Nanobody variants against a Rhodospirillales SCP2 domain-containing protein

The surface this nanobody covers on its target, an SCP2 domain-containing protein from Rhodospirillales, has two characters. One side is helical and largely hydrophobic, with exposed methionines and a phenylalanine. The other consists of strands and loops rich in lysine.

Target sequence: MEDILESVKQKLPQLRGLNAVVAFDCGEDGHIVIDATGPEPEISDDDMSDADCILKIKKANLEKLIAGKLDPMLAFTMGKLKIKGSMGVAAKLSSMLD

Starting nanobody: QVQLQESGGGLVQAGGSLRLSCAASGRTVSEFHMGWYRQAPGKEREFVATIVIDGYIFYADSVKGRFTISRDNAKNTVYLQMNSLKPEDTAVYYCAALEPWSDDDDDDDDDGNFYWGQGTQVTVSS

This is the structural model for those sequences.
């Protein structure tokens, strides 16, 4: 997970206004939590259980998603991403990373 | 294990309407994210519409406002109402059931756990 953290940090300003906590769960490769409830999004490895939306995705597909090569909602419809929690937050996240 | 059978395809003139049905057996449609996908000759299968287990509905941009997905739990059937059909809607349409994420499922593949129907042909003439 450390090798993608810099790429994720560069995308954080795009998540201003999401007004939710989202997590990316890469299974054995680890996870990240993005708290976008405040004026500036913050990244951590906090507990995912409080997230409004948890996206289970393999690390390689998360790298594509962060690079803009994979749309989150398209990945969901293709089975490359699974969602627990708010589908509305997931859809909003997808539109913000466009 | 769930089996899906699509029906309702056929030939229709541009501007026309068609309703596809997806009857499920073995398990209930309420257990899955249910969706419609389509594949035109020489192209990859593409997403059309999904109704999530919780009732959230998502459409591909190309069909939004023209197609409506619905679910009838009593008949164990999912529908796709297709209005204002265009020649570019011509494809084989597939019903699919996607297992929702569970906390006990730690061993997922890239493609998820889809169950596919056999498909039904829709042909829209100009």
């Amino acid at each position: 997970m450390e090798d993608i953290l810099e790429s994720v940090k560069q995308k954080l300003p795009q998540l201003r206004g999401l007004n939710a906590v989202v997590a990316f769960d890469c299974g054995e490769d680890g996870h990240i939590v993005i708290d976008a409830t405040g004026p500036e999004p913050e990244i951590s490895d906090d507990d995912m259980s409080d997230a409004d939306c948890i996206l289970k995705i393999k690390k390689a597909n998360l790298e594509k998603l962060i690079a803009g090569k994979l749309d989150p909602m398209l990945a969901f419809t293709m089975g490359k991403l699974k969602i627990k929690g708010s589908m509305g937050v997931a859809a909003k996240l997808s539109s913000m990373l466009d | 294990q769930v089996q899906l059978q699509e029906s309702g395809g056929g030939l229709v003139q541009a501007g026309g309407s068609l309703r596809l049905s997806c009857a499920a057996s073995g398990r209930t449609v309420s257990e899955f994210h249910m969706g419609w996908y389509r594949q035109a000759p020489g192209k990859e299968r593409e997403f059309v519409a999904t109704i999530v287990i919780d009732g959230y509905i998502f459409y591909a941009d190309s069909v939004k406002g023209r197609f409506t997905i619905s679910r009838d739990n009593a008949k164990n059937t999912v529908y796709l109402q297709m209005n204002s059909l265009k020649p570019e809607d011509t494809a084989v349409y597939y019903c699919a059931a996607l297992e929702p994420w569970s906390d006990d499922d730690d061993d997922d593949d890239d493609d998820g756990n889809f169950y596919w129907g056999q498909g039904t042909q829709v042909t829209v003439s100009s």

Residues are numbered sequentially along each chain, without an antibody numbering scheme. All structures and binding outcomes here are computed, and none is measured.

In the starting design, the binder's H33, Y37, F47, V52, Y56 and F58 cover the helical side. CDR3 covers the rest: W101 lies on the strands, D103, D105 and D110 form salt bridges with target lysines, and G112 and F114 meet target G79. Each trial mutates the template, meaning the best design so far.

As a variant of the template, F58I in CDR2 is predicted to be a stronger binder. The phenylalanine rests against target M73 and T77, while isoleucine keeps M73 and meets F76 in place of T77. A compact, branched side chain may fit this hydrophobic helix better than a flat ring does. F58I is carried forward.

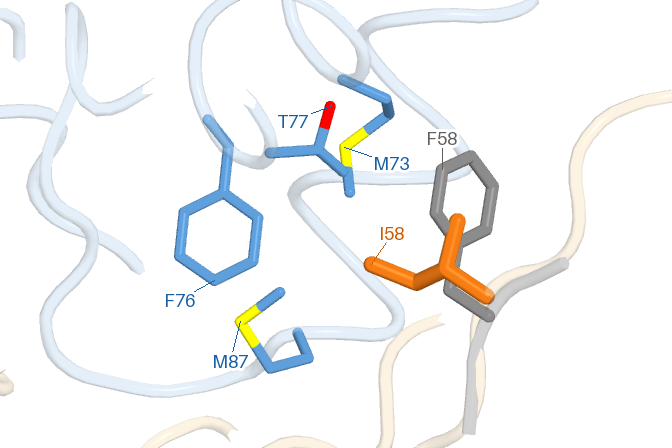
F58I beside target M73, F76, T77 and M87, with the old side chain gray, the new one orange and target residues blue. Each close-up shows one of several predicted models, with close polar atoms joined by dashes; the text counts only contacts that most of the models share.

Here V52T, also in CDR2, keeps predicted binding about steady. Threonine has nearly the shape of valine and touches the same target residues, F76 and M87, which probably explains why its hydroxyl is tolerated. Binder D54 gains a contact with M87, without evident benefit. The template keeps V52.

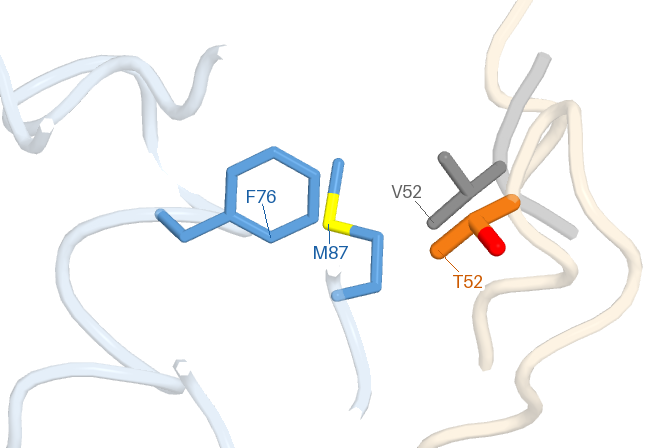
V52T beside target F76 and M87.

As for W101Y in CDR3, the nanobody is predicted to bind about as well as before. Tryptophan spans target I54, K56, K82, I83 and K84, and tyrosine retains all but I54. In this template, either ring seems able to lie along the hydrocarbon stems of the lysines. W101 stays.

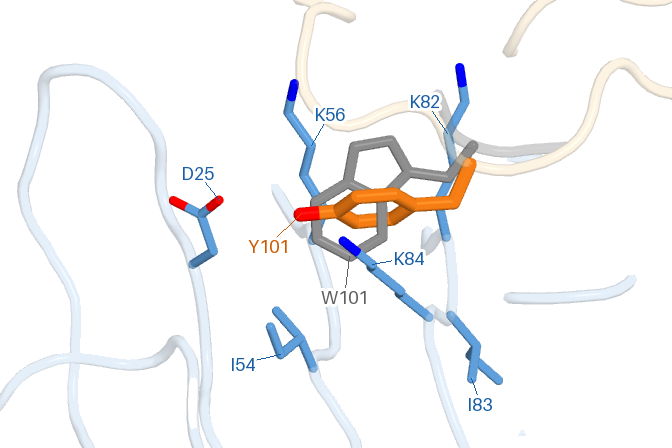
W101Y among target D25, I54, K56, K82, I83 and K84.

D111I in CDR3 is worth a look, because it improves modelled binding. The aspartate only grazes target M78 and G79. Isoleucine lies against K56, K58, K80, L81 and K82, with a backbone hydrogen bond to K82. Although lysines might seem to call for an acid, their long stems also offer nonpolar surface, which isoleucine appears to use. D111I joins the template.

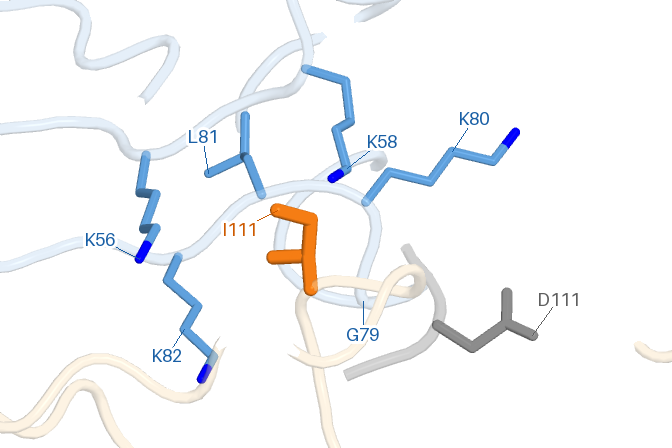
D111I with target K56, K58, G79, K80, L81 and K82, the old binder overlaid on the new pose.

The next change is F114V in CDR3, and the predicted hold on the target is far looser. Phenylalanine covers target M78 and G79, where a helix gives way to a loop. The variant cannot be placed reliably, so its contacts are unknown, but valine may be too short to reach this surface. F114 is retained.

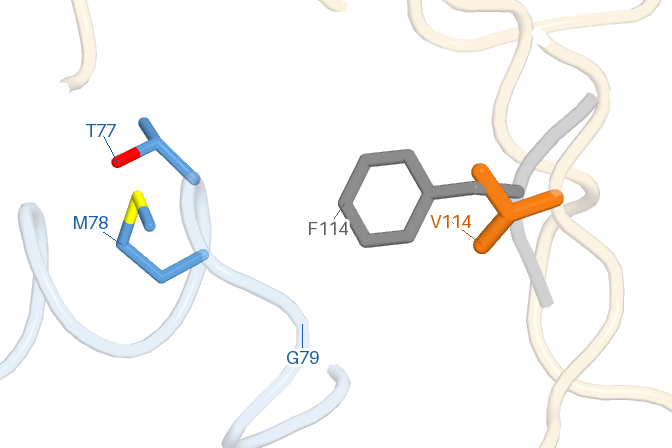
F114V overlaid on the earlier pose, with target T77, M78 and G79.

As a variant of the template, F114G is expected to be a far weaker binder. It too has no dependable bound structure. Glycine removes the side chain that covers target M78 and G79 and makes the backbone more flexible, either of which could contribute. The template is unchanged.

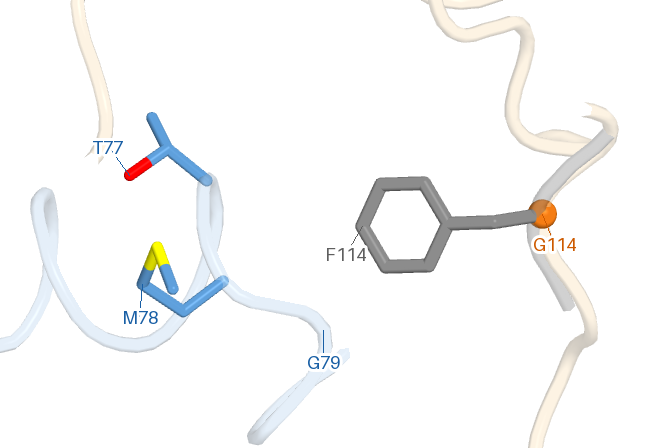
F114G overlaid on the earlier pose, with target T77, M78 and G79.

Here W101Y, now tried in the template carrying I111, lowers predicted binding sharply. The tryptophan's seat on the target strands gives way to an uncertain placement of the whole binder. The same mutation is about neutral before D111I, the only sequence difference between the two trials, so CDR3 with I111 may depend more on the larger ring. W101 is kept.

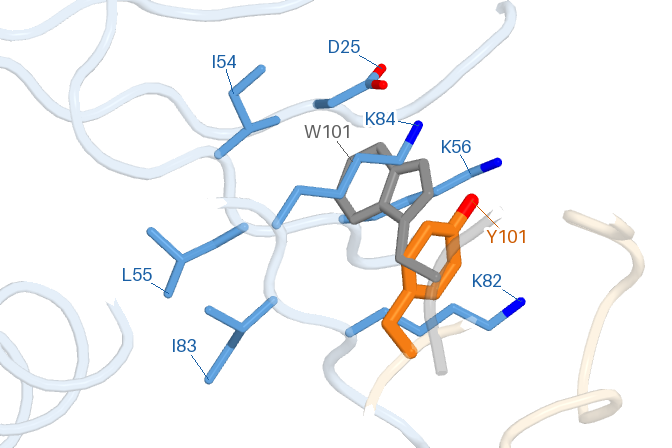
W101Y among target D25, I54, L55, K56, K82, I83 and K84.

As for D54W in CDR2, the nanobody ends up binding far worse in the prediction. The aspartate only brushes target M87, and the variant gives no trustworthy complex, so contacts do not explain the loss. Tryptophan might crowd the interface edge, or aspartate might support the turn of CDR2. D54 remains.

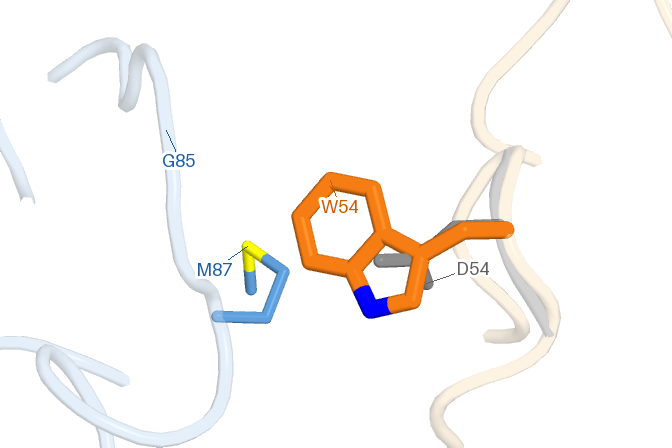
D54W overlaid on the earlier pose, with target G85 and M87.

W101L is worth a look, because it severely impairs computed binding. No reliable bound arrangement emerges. Leucine is hydrophobic but lacks the broad face that tryptophan spreads over target I54, I83 and the neighboring lysines, which suggests that nonpolar character alone is insufficient. The mutation is dropped.

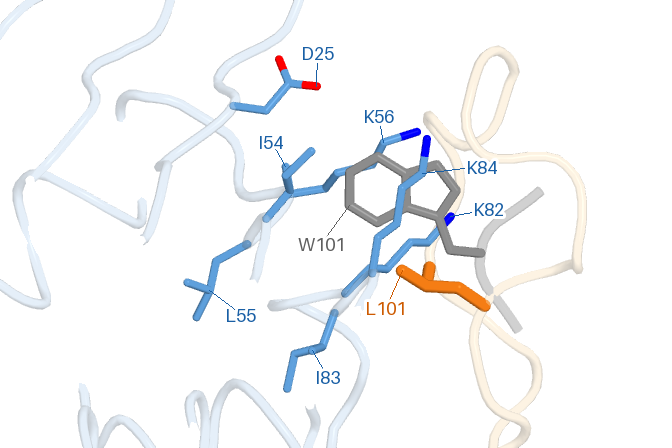
W101L among target D25, I54, L55, K56, K82, I83 and K84.

The next change is D110P in CDR3, and the predicted hold on the target is tighter. Although D110 pairs with target K58 in the starting design, it has no stable target contact in the template. Proline settles against K56, I57 and K58. Its neighbors adjust: binder I111 loses its contacts with target L81 and K82, and binder D109 takes over the backbone hydrogen bond to K82. Proline may help both by adding nonpolar contact and by stiffening an aspartate-rich loop. D110P is carried forward.

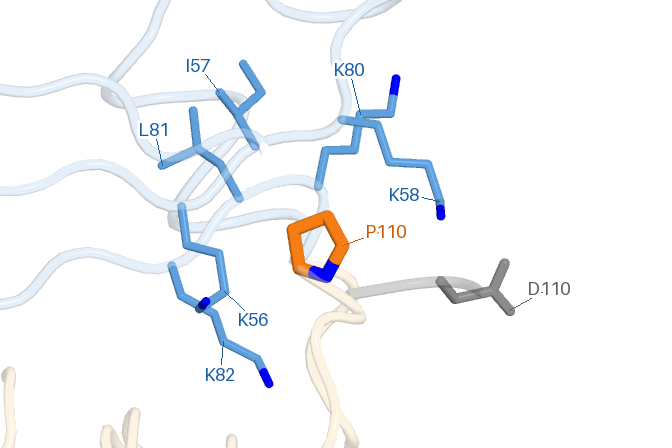
D110P with target K56, I57, K58, K80, L81 and K82, the old binder overlaid on the new pose.

As a variant of the template, F114P is predicted to be a much weaker binder. Its position on the target is uncertain. Proline restricts the backbone, but the simplest inference is one shared with valine and glycine: none matches the reach of the phenyl ring over target M78 and G79. F114 stays.

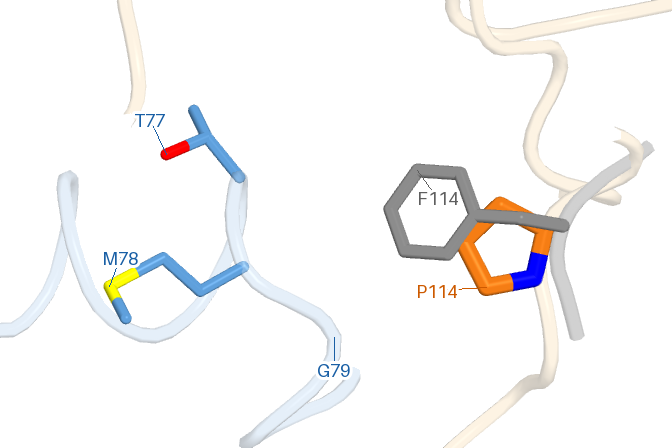
F114P beside target T77, M78 and G79.

Here W101F greatly lowers modelled binding. There is no credible complex from which to read new contacts. Phenylalanine preserves aromatic character but is smaller than tryptophan and lacks its ring NH, so it may cover the target strands around K56 and K82 too poorly. The template keeps W101.

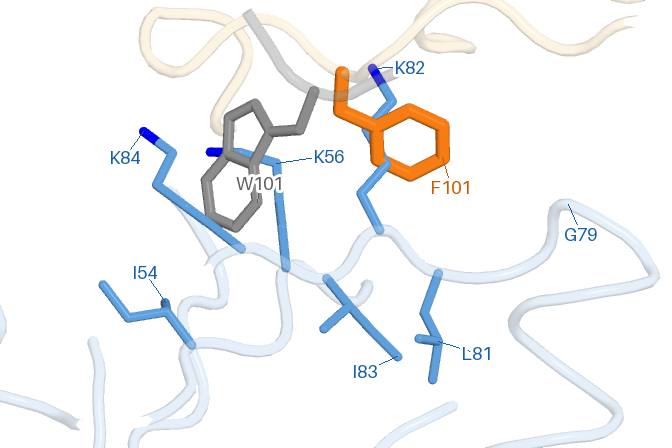
W101F overlaid on the earlier pose, with target I54, K56, G79, L81, K82, I83 and K84.

As for Y56M in CDR2, the nanobody is predicted to bind worse. In the template, tyrosine touches target M87 and A91. Methionine keeps only M87, and binder I58 also loses its contact with target M73. The rigid ring may help seat CDR2 across the helices in a way that a flexible chain does not. Y56 is retained.

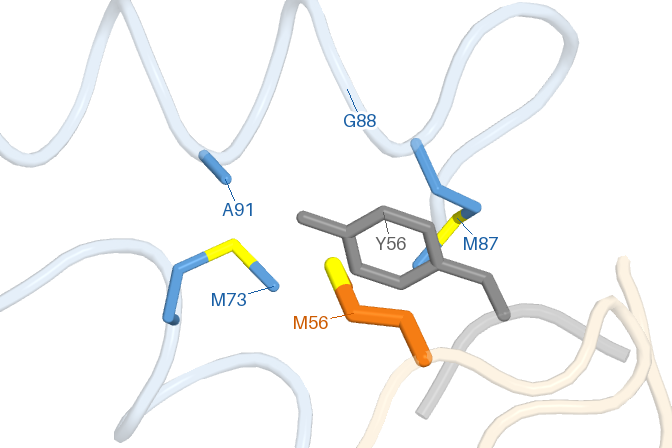
Y56M beside target M73, M87, G88 and A91.

W101Q is worth a look, because it badly impairs predicted binding. The variant's bound structure is unresolved. Glutamine could in principle hydrogen-bond to the target's lysines, but it offers little of the flat surface that tryptophan lays along their stems, a plausible reason for the loss. It is not adopted.

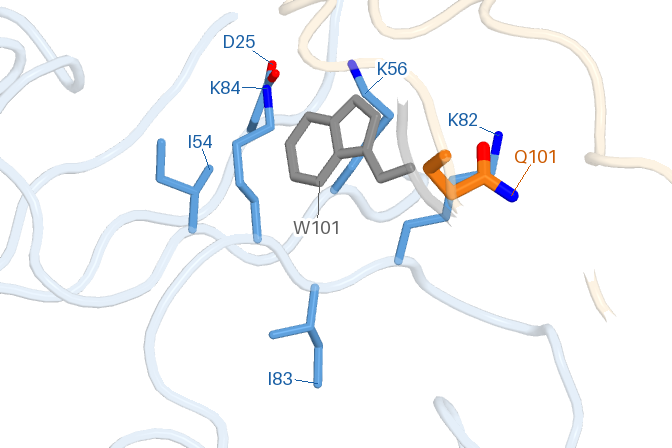
W101Q overlaid on the earlier pose, with target D25, I54, K56, K82, I83 and K84.

The next change is W101T, and the computed hold on the target is far looser. Again the binder cannot be placed with confidence. Threonine is probably too short to span target I54, K56 and K82 through K84, consistent with the other smaller side chains tried here since D111I. The template is unchanged.

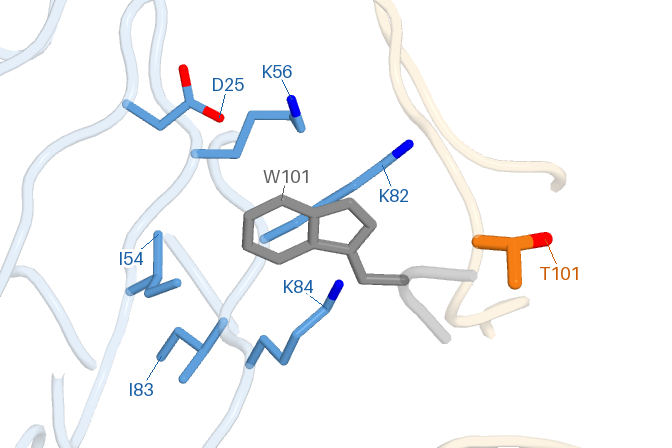
W101T overlaid on the earlier pose, with target D25, I54, K56, K82, I83 and K84.

As a variant of the template, F32Y in CDR1 is predicted to be a stronger binder. Neither ring makes lasting contact with the target, so direct contacts do not explain the gain. Binder L98 in CDR3 newly touches target G79, which may reflect an indirect effect of the added hydroxyl on loop positioning. F32Y is kept.

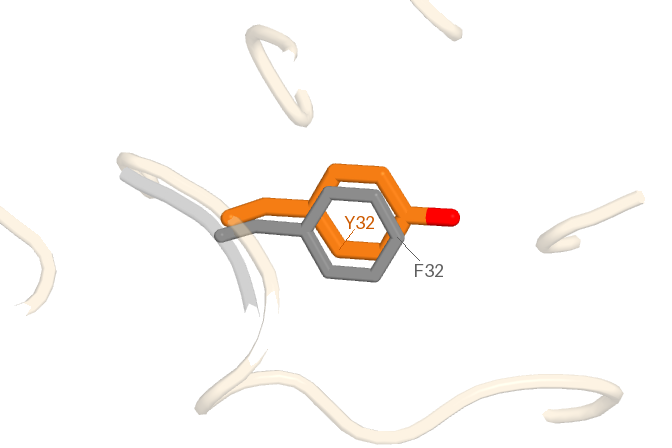
F32Y, with no target residue close enough to be drawn.

The best design overall is F32Y/F58I/D110P/D111I. It is predicted to bind far better than the starting design, and its interface is modelled with confidence.

Final nanobody: QVQLQESGGGLVQAGGSLRLSCAASGRTVSEYHMGWYRQAPGKEREFVATIVIDGYIIYADSVKGRFTISRDNAKNTVYLQMNSLKPEDTAVYYCAALEPWSDDDDDDDPIGNFYWGQGTQVTVSS

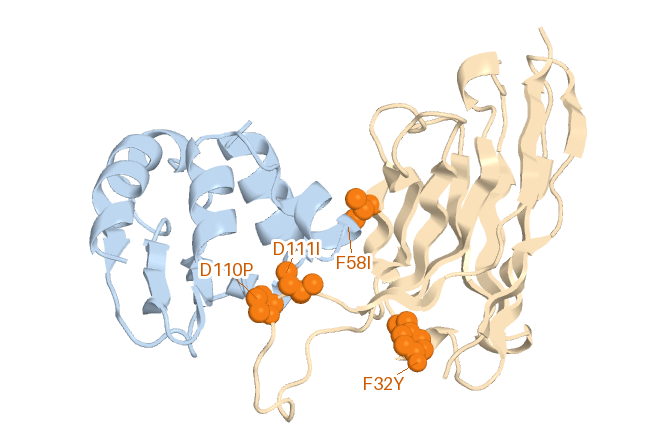
The final complex, with the target pale blue, the binder pale orange and the side chains of F32Y/F58I/D110P/D111I as orange spheres.

On the target's helical side, the predictions favor closely fitting, mostly nonpolar side chains. They prefer isoleucine to phenylalanine at binder position 58, against target M73, F76 and T77, and tyrosine to methionine at 56, against target M87. Valine and threonine serve about equally at 52. Binder H33, Y37 and F47 complete this face but are untested. Away from direct contact, tyrosine is favored over phenylalanine at 32.

On the lysine-rich side, the predictions favor nonpolar contact alongside charge. Binder W101 covers the strands, F114 covers target M78 and G79, and proline at 110 and isoleucine at 111 both do better than aspartate. In the final model, binder D103 and D108 form salt bridges with target K84 and K56, although D108 also lies near the like-charged target D25. Binder D109 and G112 add backbone hydrogen bonds to target K82 and G79.

The predictions argue against tryptophan at binder position 54, small side chains at 114, and every replacement tried at 101 once I111 is present, even the aromatic ones. They favor keeping the large rings of W101 and F114, with compact nonpolar residues at 110 and 111 lying against the target's lysines.